Q: Here are two sequences. The target is an N-acetyltransferase from Deinococcus, and the binder is a minibinder of 63 residues.
Target: MQKTITYLEMKSPDQLKPKHHPEHVLEVRVCKHQDYRLNRFFYQWIGSAYRWTDRLPWSDEKWQEMCEQPGVHLAIVYLDHTPIGYAELWEHPQECEIKFFGLADRYIGRGLGGPALTRVIEAAWSLGAHRVFLNTCDWDHPNALKNYLARGFQVYHEETV
Starting design: ESEEEELRRKLRRFIPWLYRVVLKRKGKEMSSKEQRKFSKFLKGLTIDQLFKLYYFLYNKLNR

Modelled complex:
């Protein structure tokens, strides 16, 4: 069984193709304090819809070491003051990785993905990055790649495993 | 102010944290004296050397 990993980048904020929801203004807020238990909570809650499993067996110590690195940011997606999803942004000296992005299952398929991703990308650029990048697996969600491409990301590498 | 100064500030914040975790996973830690010596060592590096060190340590922890 083959898995395709697509590597995506945006090299300028001007490449962002924003999407707005016709009825809702989504908000993304980057947490100013690190707490690995929040990262774990969102990973477990949100990630269940995307089959995220790699971090589930981590010890508390490993969760803390990974999620509380100086450049790791938790960004929460809100709809009407309610958390509905999140992103984990990994800031490097000159670039930002979107490590995870997702919405809770009940909000998938409702036209919220594009608007939410728009706000997440804006948050990534606000960290002072010169490049935003990520990778996505075709096993995660069938429309994830389409959403990233629609926001202006460009493929720079593909890998089949 | 300058792009290089901002970059050096980020690298000097990120590298010591990464290095401490690498050492901890090997059962080691730095004394206060060793931490000061490491900080002085970082100040003597070029920006290119700091980048290489950052990614070396980052990859040891995250790959």
């Amino acid at each position: 069984m083959q898995k395709t990993i697509t590597y995506l980048e945006m090299k300028s904020p001007d490449q962002l193709k924003p999407k707005h929801h016709p009825e809702h203004v989504l908000e993304v807020r980057v947490c100013k304090h690190q707490d690995y238990r929040l990262n774990r909570f969102f990973y477990q809650w949100i990630g269940s819809a995307y089959r995220w499993t790699d971090r589930l067996p981590w010890s508390d110590e490993k969760w803390q070491e990974m999620c509380e690195q100086p450049g790791v940011h938790l960004a929460i997606v809100y709809l009407d003051h309610t958390p509905i999803g999140y992103a984990e942004l990994w800031e490097h000296p000159q670039e930002c990785e979107i490590k995870f992005f997702g919405l809770a299952d009940r909000y998938i398929g409702r036209g919220l993905g594009g608007p939410a991703l728009t706000r997440v990308i804006e948050a990534a650029w606000s960290l002072g990055a010169h490049r935003v990048f990520l990778n996505t697996c075709d096993w995660d969600h069938p429309n994830a790649l389409k959403n990233y491409l629609a926001r202006g990301f460009q493929v720079y590498h593909e890998e089949t495993v | 102010e300058s792009e290089e100064e901002e970059l050096r500030r980020k690298l000097r914040r990120f590298i010591p944290w990464l290095y401490r975790v690498v050492l901890k996973r090997k059962g080691k830690e730095m004394s206060s004296k060793e931490q000061r010596k490491f900080s002085k060592f970082l100040k003597g590096l070029t920006i290119d050397q700091l980048f290489k060190l950052y990614y070396f340590l980052y990859n040891k922890l995250n790959r």
How does this starting design sit on the target?

A: It uses two of its three helices, helix 1 and helix 3. They cover a patch made of the target's helix residues E61, E65, M66 and E68, the loop Q69, P70 and G71, the strand residues W90 and E91, the loop H92 to E95, and H130. The patch is rich in acid, with aromatic and proline surface in between.

From helix 1, the binder's F14 lies against P70, G71, E91 and H92, while W17 covers E65, E68, Q69 and P70. K10 forms a salt bridge with E91, and K24 and R25 pair with acids on the target helix. From helix 3, Y54, Y55 and Y58 reach the loop around H92, and N62 sits by Q69 and W90. The structures are computed, and every effect discussed here rests on how a structure prediction model scores the interface, not on a measurement. Whether any of these designs really binds is unknown.

Q: Take F14 first. What about the variant F14L?

A: F14 is in helix 1, and its ring touches the target's P70, G71, E91 and H92. The variant underperforms the template in silico by a wide margin, so the template stays as it is. L14 keeps only P70. Y58 gains an H-bond to E97, but E3 loses its H-bond to H130. The likely reason is that leucine is smaller and has no flat ring to spread over this surface.

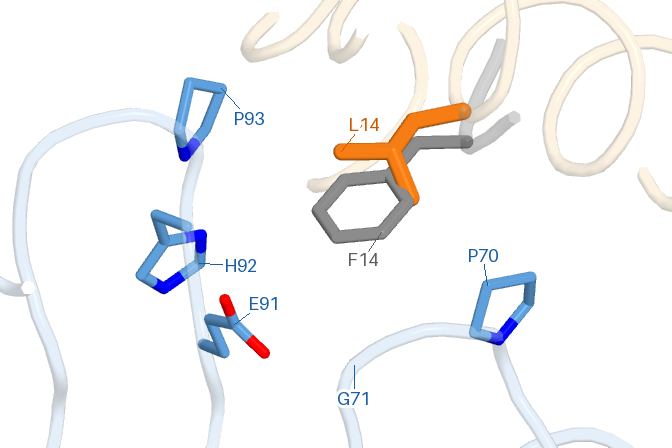
Close-up of F14L, with the old side chain in gray, the new one in orange and the target's P70, G71, E91, H92 and P93 in blue. Only one of the repeated predictions is pictured each time, with dashes for its possible hydrogen bonds; the discussion ignores those that don't recur across predictions.

Q: And a larger ring at the same place, joined by a charge on helix 3: F14W/Y58E?

A: F14 has the contacts just described, and Y58 packs against W90 and H92. Predicted affinity is essentially unchanged, and the template is kept. W14 rests on P70, E91, H92 and P93, giving up G71, while E58 still touches H92 but not W90. A tryptophan preserves a broad aromatic face, which may be why the loss seen with leucine doesn't recur. Since the two replacements come together, one could be masking the other.

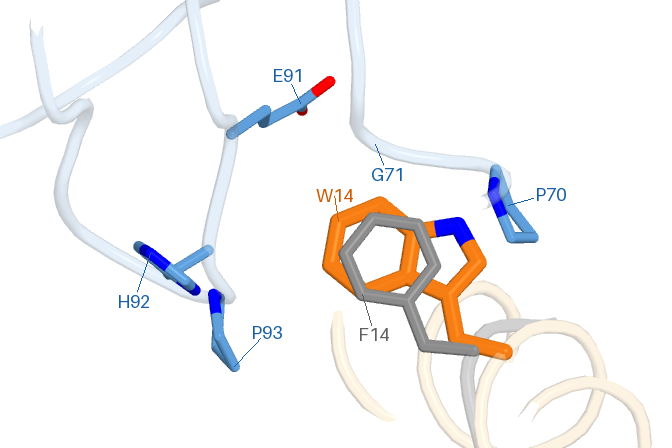
Close-up of F14W beside the target's P70, G71, E91, H92 and P93.

Q: Near the start of helix 1, L7 is greasy. What does L7Q do?

A: L7 packs against P93 and Q94 of the target. The variant performs on a par with the template, which therefore stands. Q7 keeps Q94 and drops P93, while E3 now lies against H130. Glutamine is similar in length to leucine but polar, so this spot probably doesn't depend on a nonpolar side chain.

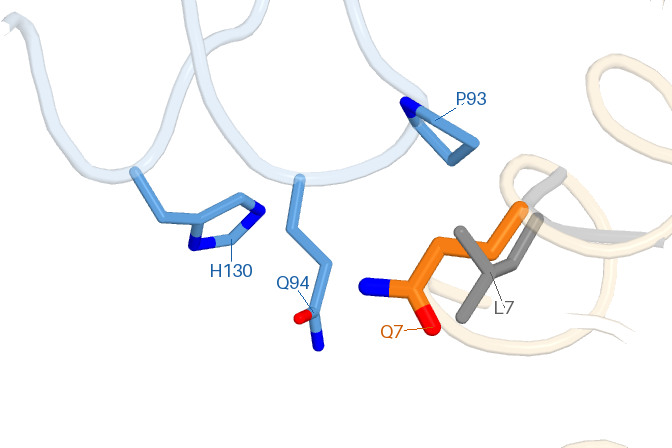
Close-up of L7Q, with the target's P93, Q94 and H130.

Q: Over to helix 3. Y54 becomes a small aliphatic residue in Y54V. What then?

A: Y54 makes an H-bond to H92 and packs on both H92 and P93. In silico, Y54V falls far below the template and isn't carried forward. The model doesn't place this variant confidently, so no new contacts can be read for V54. Valine lacks both the ring and the hydroxyl, and losing the two at once plausibly explains the size of the drop.

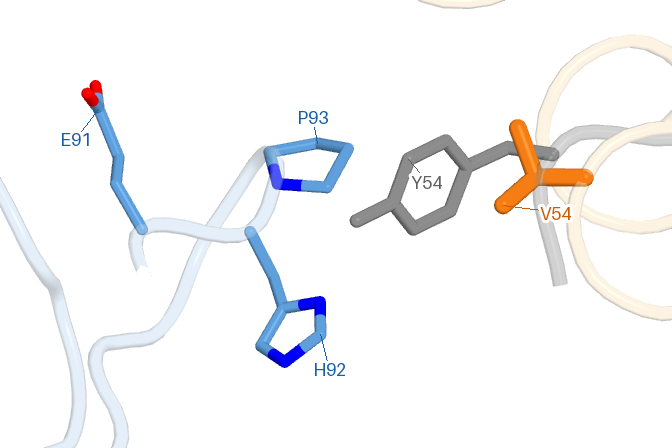
Close-up of Y54V, laid onto the earlier design's pose, near the target's E91, H92 and P93.

Q: Next, two lysines of helix 1 change together: K10R/K24P. What were they doing?

A: K10 forms a salt bridge with E91 and packs on P93. K24 forms salt bridges with E61 and E65. The variant underperforms the template, which is retained. R10 keeps the salt bridge, packs on E91 and P93, and adds an H-bond to the backbone of P93. P24 has no steady contact with the target. Elsewhere, R13 gains a salt bridge with E91 and L61 meets M66, but E3 loses H130, W17 loses E65 and N62 loses its H-bond to Q69. Proline tends to disrupt a helix and carries no charge, so K24P is the likelier culprit, though the pair doesn't prove it.

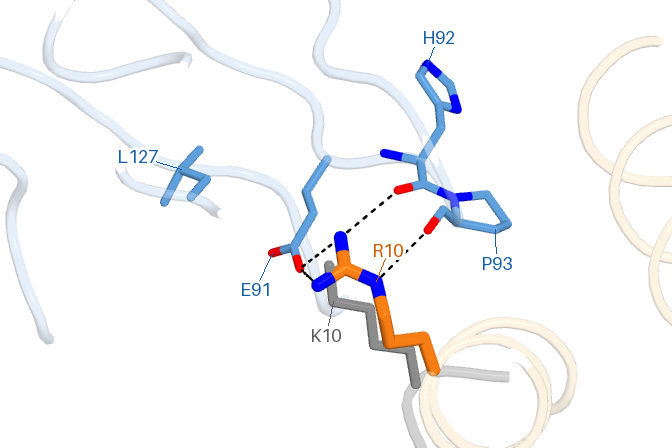
Close-up of K10R, with the target's E91, H92, P93 and L127.

Q: Back to Y54, this time keeping the ring: Y54F?

A: The residue replaced is the same tyrosine, with its H-bond to H92 and its packing on H92 and P93. Predicted affinity decreases, less drastically than with valine, and the template doesn't change. F54 still packs on P93 but no longer touches H92. Phenylalanine differs from tyrosine only by the missing hydroxyl, so the H-bond to H92 seems to matter in its own right.

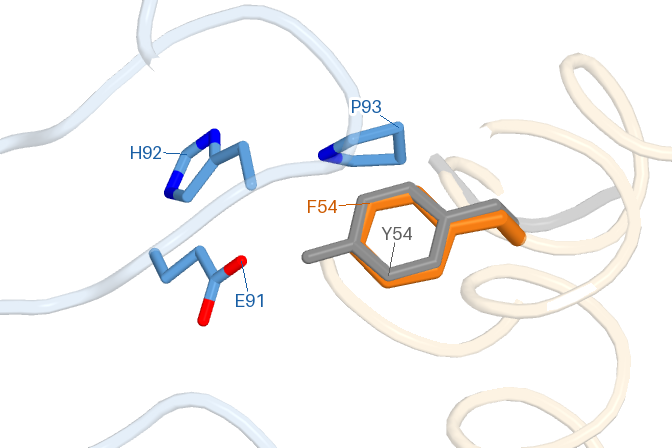
Close-up of Y54F, with the target's E91, H92 and P93.

Q: What about the double variant V21T/Y58F?

A: V21, in helix 1, packs on E65, and Y58, in helix 3, packs on W90 and H92. This variant outperforms the template, so both replacements are carried forward. T21 still meets E65, and F58 still covers W90 and H92. Oddly, K24 loses its salt bridges with E61 and E65, and W17 loses E68. The listed contacts don't explain the gain, and neither replacement can be credited alone. The result does suggest that the K24 salt bridges aren't essential.

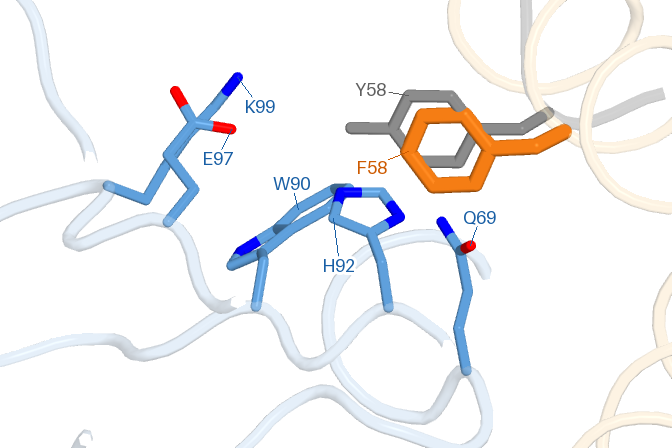
Close-up of Y58F, with the target's Q69, W90, H92, E97 and K99.

Q: With T21 and F58 now in the template, how does Y55L fare?

A: Y55, in helix 3, makes an H-bond to E95. The variant is predicted to bind less well, and the template holds. L55 finds no steady partner on the target, and neighboring Y54 stops packing on H92. Leucine's side chain can't form an H-bond, which is probably the main cost beside an acid such as E95.

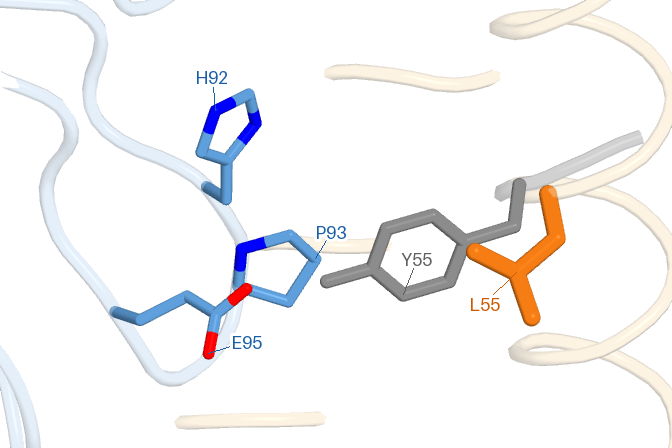
Close-up of Y55L, with the target's H92, P93 and E95.

Q: Q49 is also in helix 3. Does adding a negative charge there, Q49E, matter?

A: Q49 has no steady contact with the target. The variant scores level with the template, and nothing is carried forward. E49 makes no contact either, so the new charge probably sits too far from the interface to be felt.

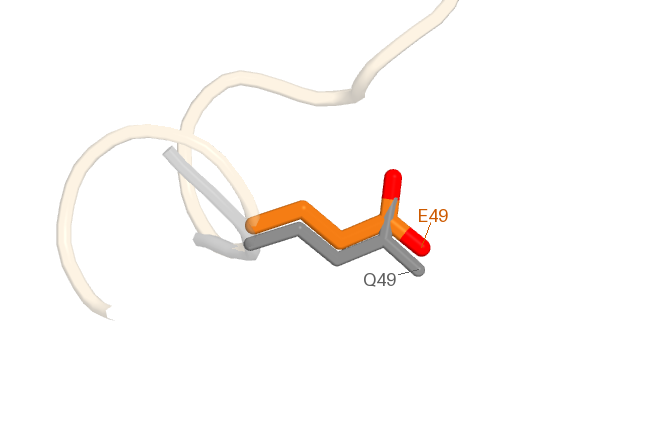
Close-up of Q49E, with no target residue close enough to be drawn.

Q: And at the very end of the chain, R63Q?

A: R63 lies in the tail after helix 3 and has no steady contact. Removing its positive charge leaves predicted affinity where it was, and the template is unchanged. Q63 touches nothing on the target. Even near an acidic patch, a charge that doesn't reach the surface seems to add little.

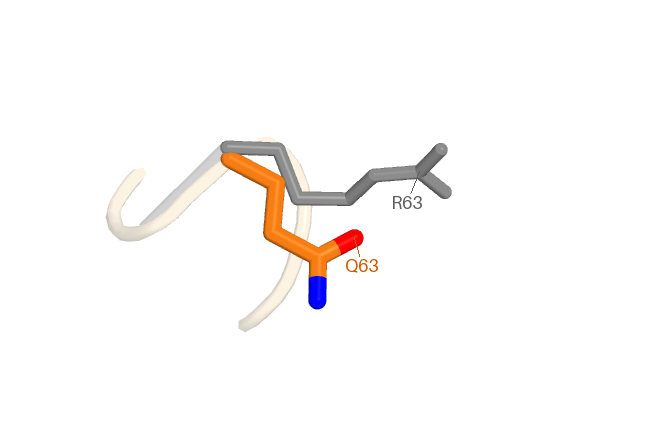
Close-up of R63Q, with no target residue close enough to be drawn.

Q: Now F58Y/N62Y, which restores the original tyrosine at 58 and puts a second one at 62.

A: In the template, F58 packs on W90 and H92, while N62 makes an H-bond to Q69 and packs on W90. The variant underperforms in silico, and F58 and N62 remain. Y58 keeps both its contacts. Y62 packs on M66 and Q69 and still H-bonds to Q69, but it loses W90, and Y54 loses its packing on H92. The lost contact with W90 may contribute, yet the pair leaves open which tyrosine does the harm.

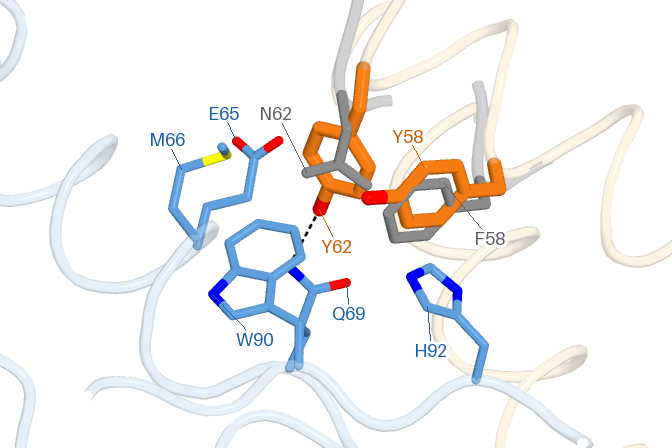
Close-up of F58Y/N62Y, with the target's E65, M66, Q69, W90 and H92.

Q: F51 is an aromatic residue on helix 3. What if it shrinks, as in F51I?

A: F51 packs on P93 and Q94. The variant outperforms the template, and I51 is carried forward. I51 itself makes only faint contact with P93 and Q94. Around it, K10 packs on E91 and gains an H-bond to the backbone of P93, and Y55 packs on P93. In exchange, K10 gives up an H-bond to the backbone of L127, and F14 lets go of H92 and P93. One reading is that a smaller side chain leaves room for its neighbors at P93, but the mixed contacts don't settle it.

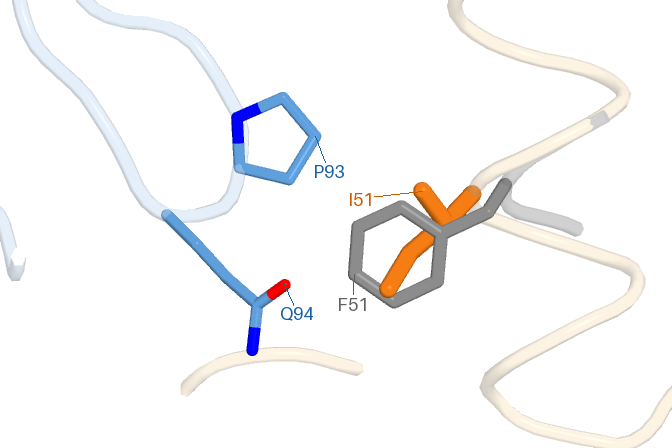
Close-up of F51I, with the target's P93 and Q94.

Q: K10 seems busier now. What does K10N do?

A: K10 packs on E91, forms a salt bridge with it, and H-bonds to the backbone of P93. Predicted affinity drops steeply, so K10 stays in the template. N10 only grazes E91 and P93. E3 packs on H130 and N62 reaches M66, without making up the difference. Asparagine is shorter and uncharged, so it can't replace the salt bridge with E91.

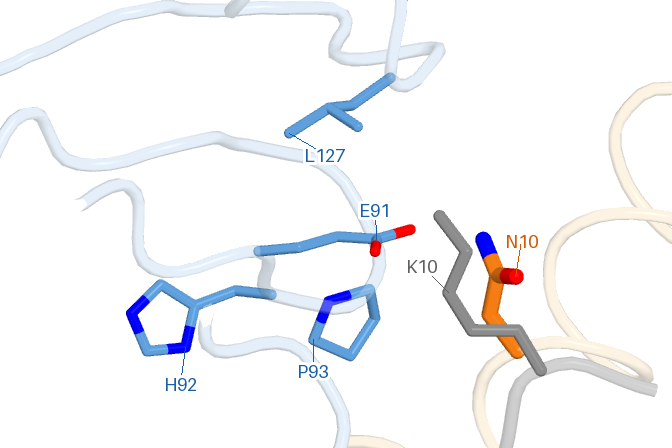
Close-up of K10N, with the target's E91, H92, P93 and L127.

Q: Another pair, one on each helix: L11Y/F58Q?

A: L11 packs on P93, and F58 packs on W90 and H92. The variant ends up far behind the template, and neither replacement is kept. Y11 holds on to P93 and adds an H-bond to Q94, whereas Q58 has only weak contact with Q69, W90 and H92. K10 and F14 both gain packing on P93, and F14 also regains H92, but K10 loses its packing on E91 and its H-bond to the P93 backbone, and Y55 loses H92. The missing ring at 58 is a reasonable suspect. Still, Y58E caused no net loss alongside F14W, so the blame can't be fixed.

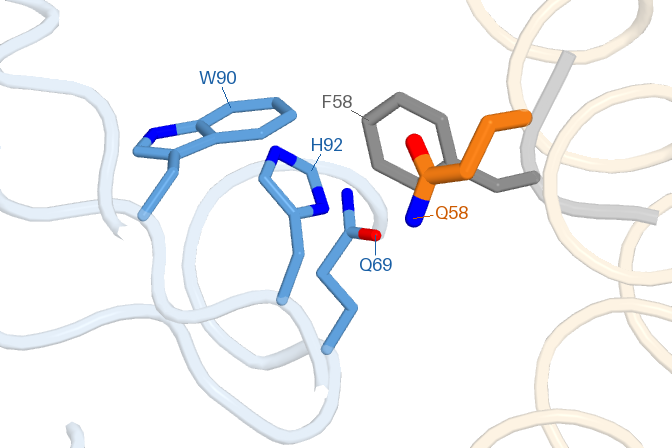
Close-up of F58Q, with the target's Q69, W90 and H92.

Q: Position 62 again, now with a flexible nonpolar side chain: N62M?

A: N62 has its H-bond to Q69 and its packing on W90. The variant outperforms the template, and M62 joins it. M62 packs on M66 and W90, giving up the H-bond, while L61 now packs on E65 and Q69. A nonpolar side chain probably suits the surface of M66 and W90 better than a polar asparagine does.

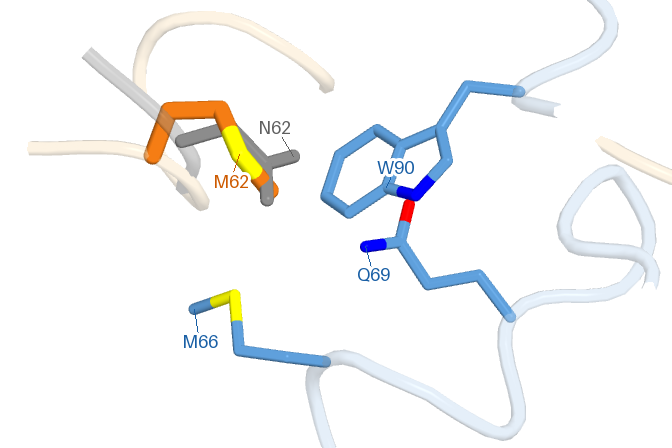
Close-up of N62M, with the target's M66, Q69 and W90.

Q: Does anything happen with R9K/F41Y?

A: R9, in helix 1, and F41, in helix 2, have no steady contact with the target. The variant matches the template, which is left alone. K9 and Y41 don't touch the target either, though Y55 loses its packing on H92. Both are conservative changes away from the interface, which fits the flat result.

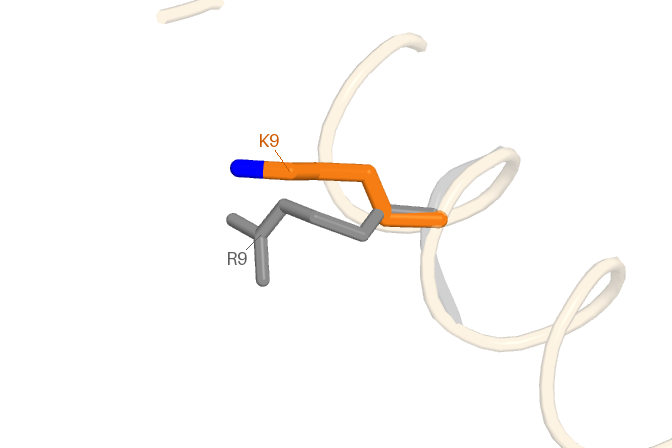
Close-up of R9K, with no target residue close enough to be drawn.

Q: A full charge reversal on helix 2, then: K37E?

A: K37 has no steady contact. Predicted affinity neither rises nor falls appreciably, and K37 remains. E37 is equally free of the target, and Y55 again loses H92. The reversed charge is probably too remote to matter.

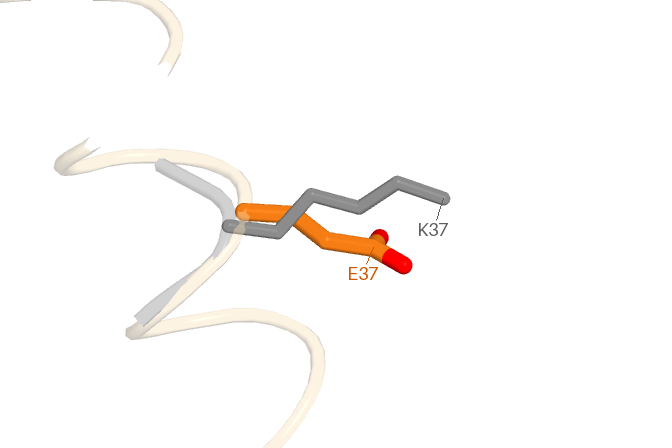
Close-up of K37E, with no target residue close enough to be drawn.

Q: And Y19K, in helix 1?

A: Y19 makes no steady contact with the target, even though its helix does. The variant is again indistinguishable from the template, so Y19 is kept. K19 has no partner, and the packing of Y55 on H92 is lost here too. Being on an interface helix evidently isn't enough; the side chain has to reach the target.

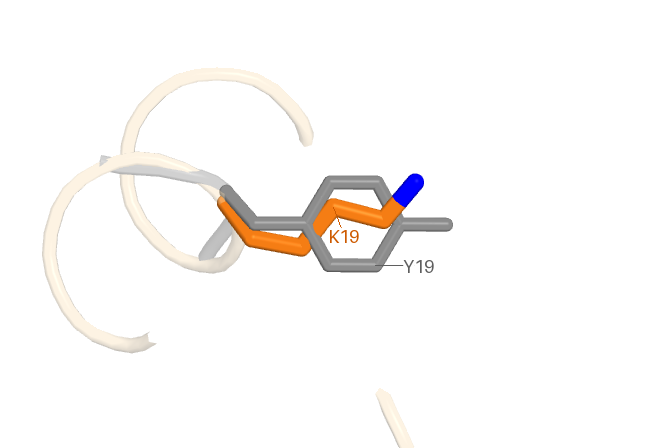
Close-up of Y19K, with no target residue close enough to be drawn.

Q: Which design comes out on top?

A: The best is the template as it now stands, the starting design with V21T, F51I, Y58F and N62M. It outperforms the start in silico by a wide margin, and its predicted interface is confident.
Final design: ESEEEELRRKLRRFIPWLYRTVLKRKGKEMSSKEQRKFSKFLKGLTIDQLIKLYYFLFNKLMR

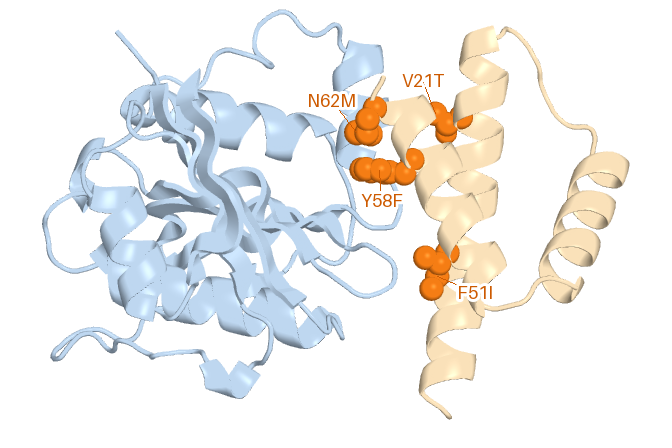
The whole final complex, with the target in pale blue, the binder in pale orange and the side chains that differ from the start as orange spheres.

Q: So what does this target want from a binder?

A: The predictions favor a few well-matched contacts along helices 1 and 3. At 14, they favor a broad aromatic ring over P70 and E91: leucine is much worse, while tryptophan holds level, though only tested beside Y58E. At 10, a long, positively charged side chain suits E91. Asparagine fails badly there, and arginine keeps the salt bridge but was tested only with K24P.

Around H92, position 54 wants a tyrosine, with both its ring and its hydroxyl. Position 55 wants one as well, for the H-bond to E95. At 58, phenylalanine is part of a winning pair and glutamine part of a losing one, so an aromatic residue looks the safer choice, but no variant isolates it. At 62, methionine is favored against M66 and W90. At 51, isoleucine does better than the bulkier phenylalanine, for reasons the contacts leave unclear.

What to avoid is trimming the ring at 14 or 54, removing the charge at 10, and, more tentatively, placing a proline within helix 1. Position 7 tolerates a polar side chain. Changes at 9, 19, 37, 41, 49 and 63, which don't reach the target, bring no predicted gain, so effort is better spent on side chains that do.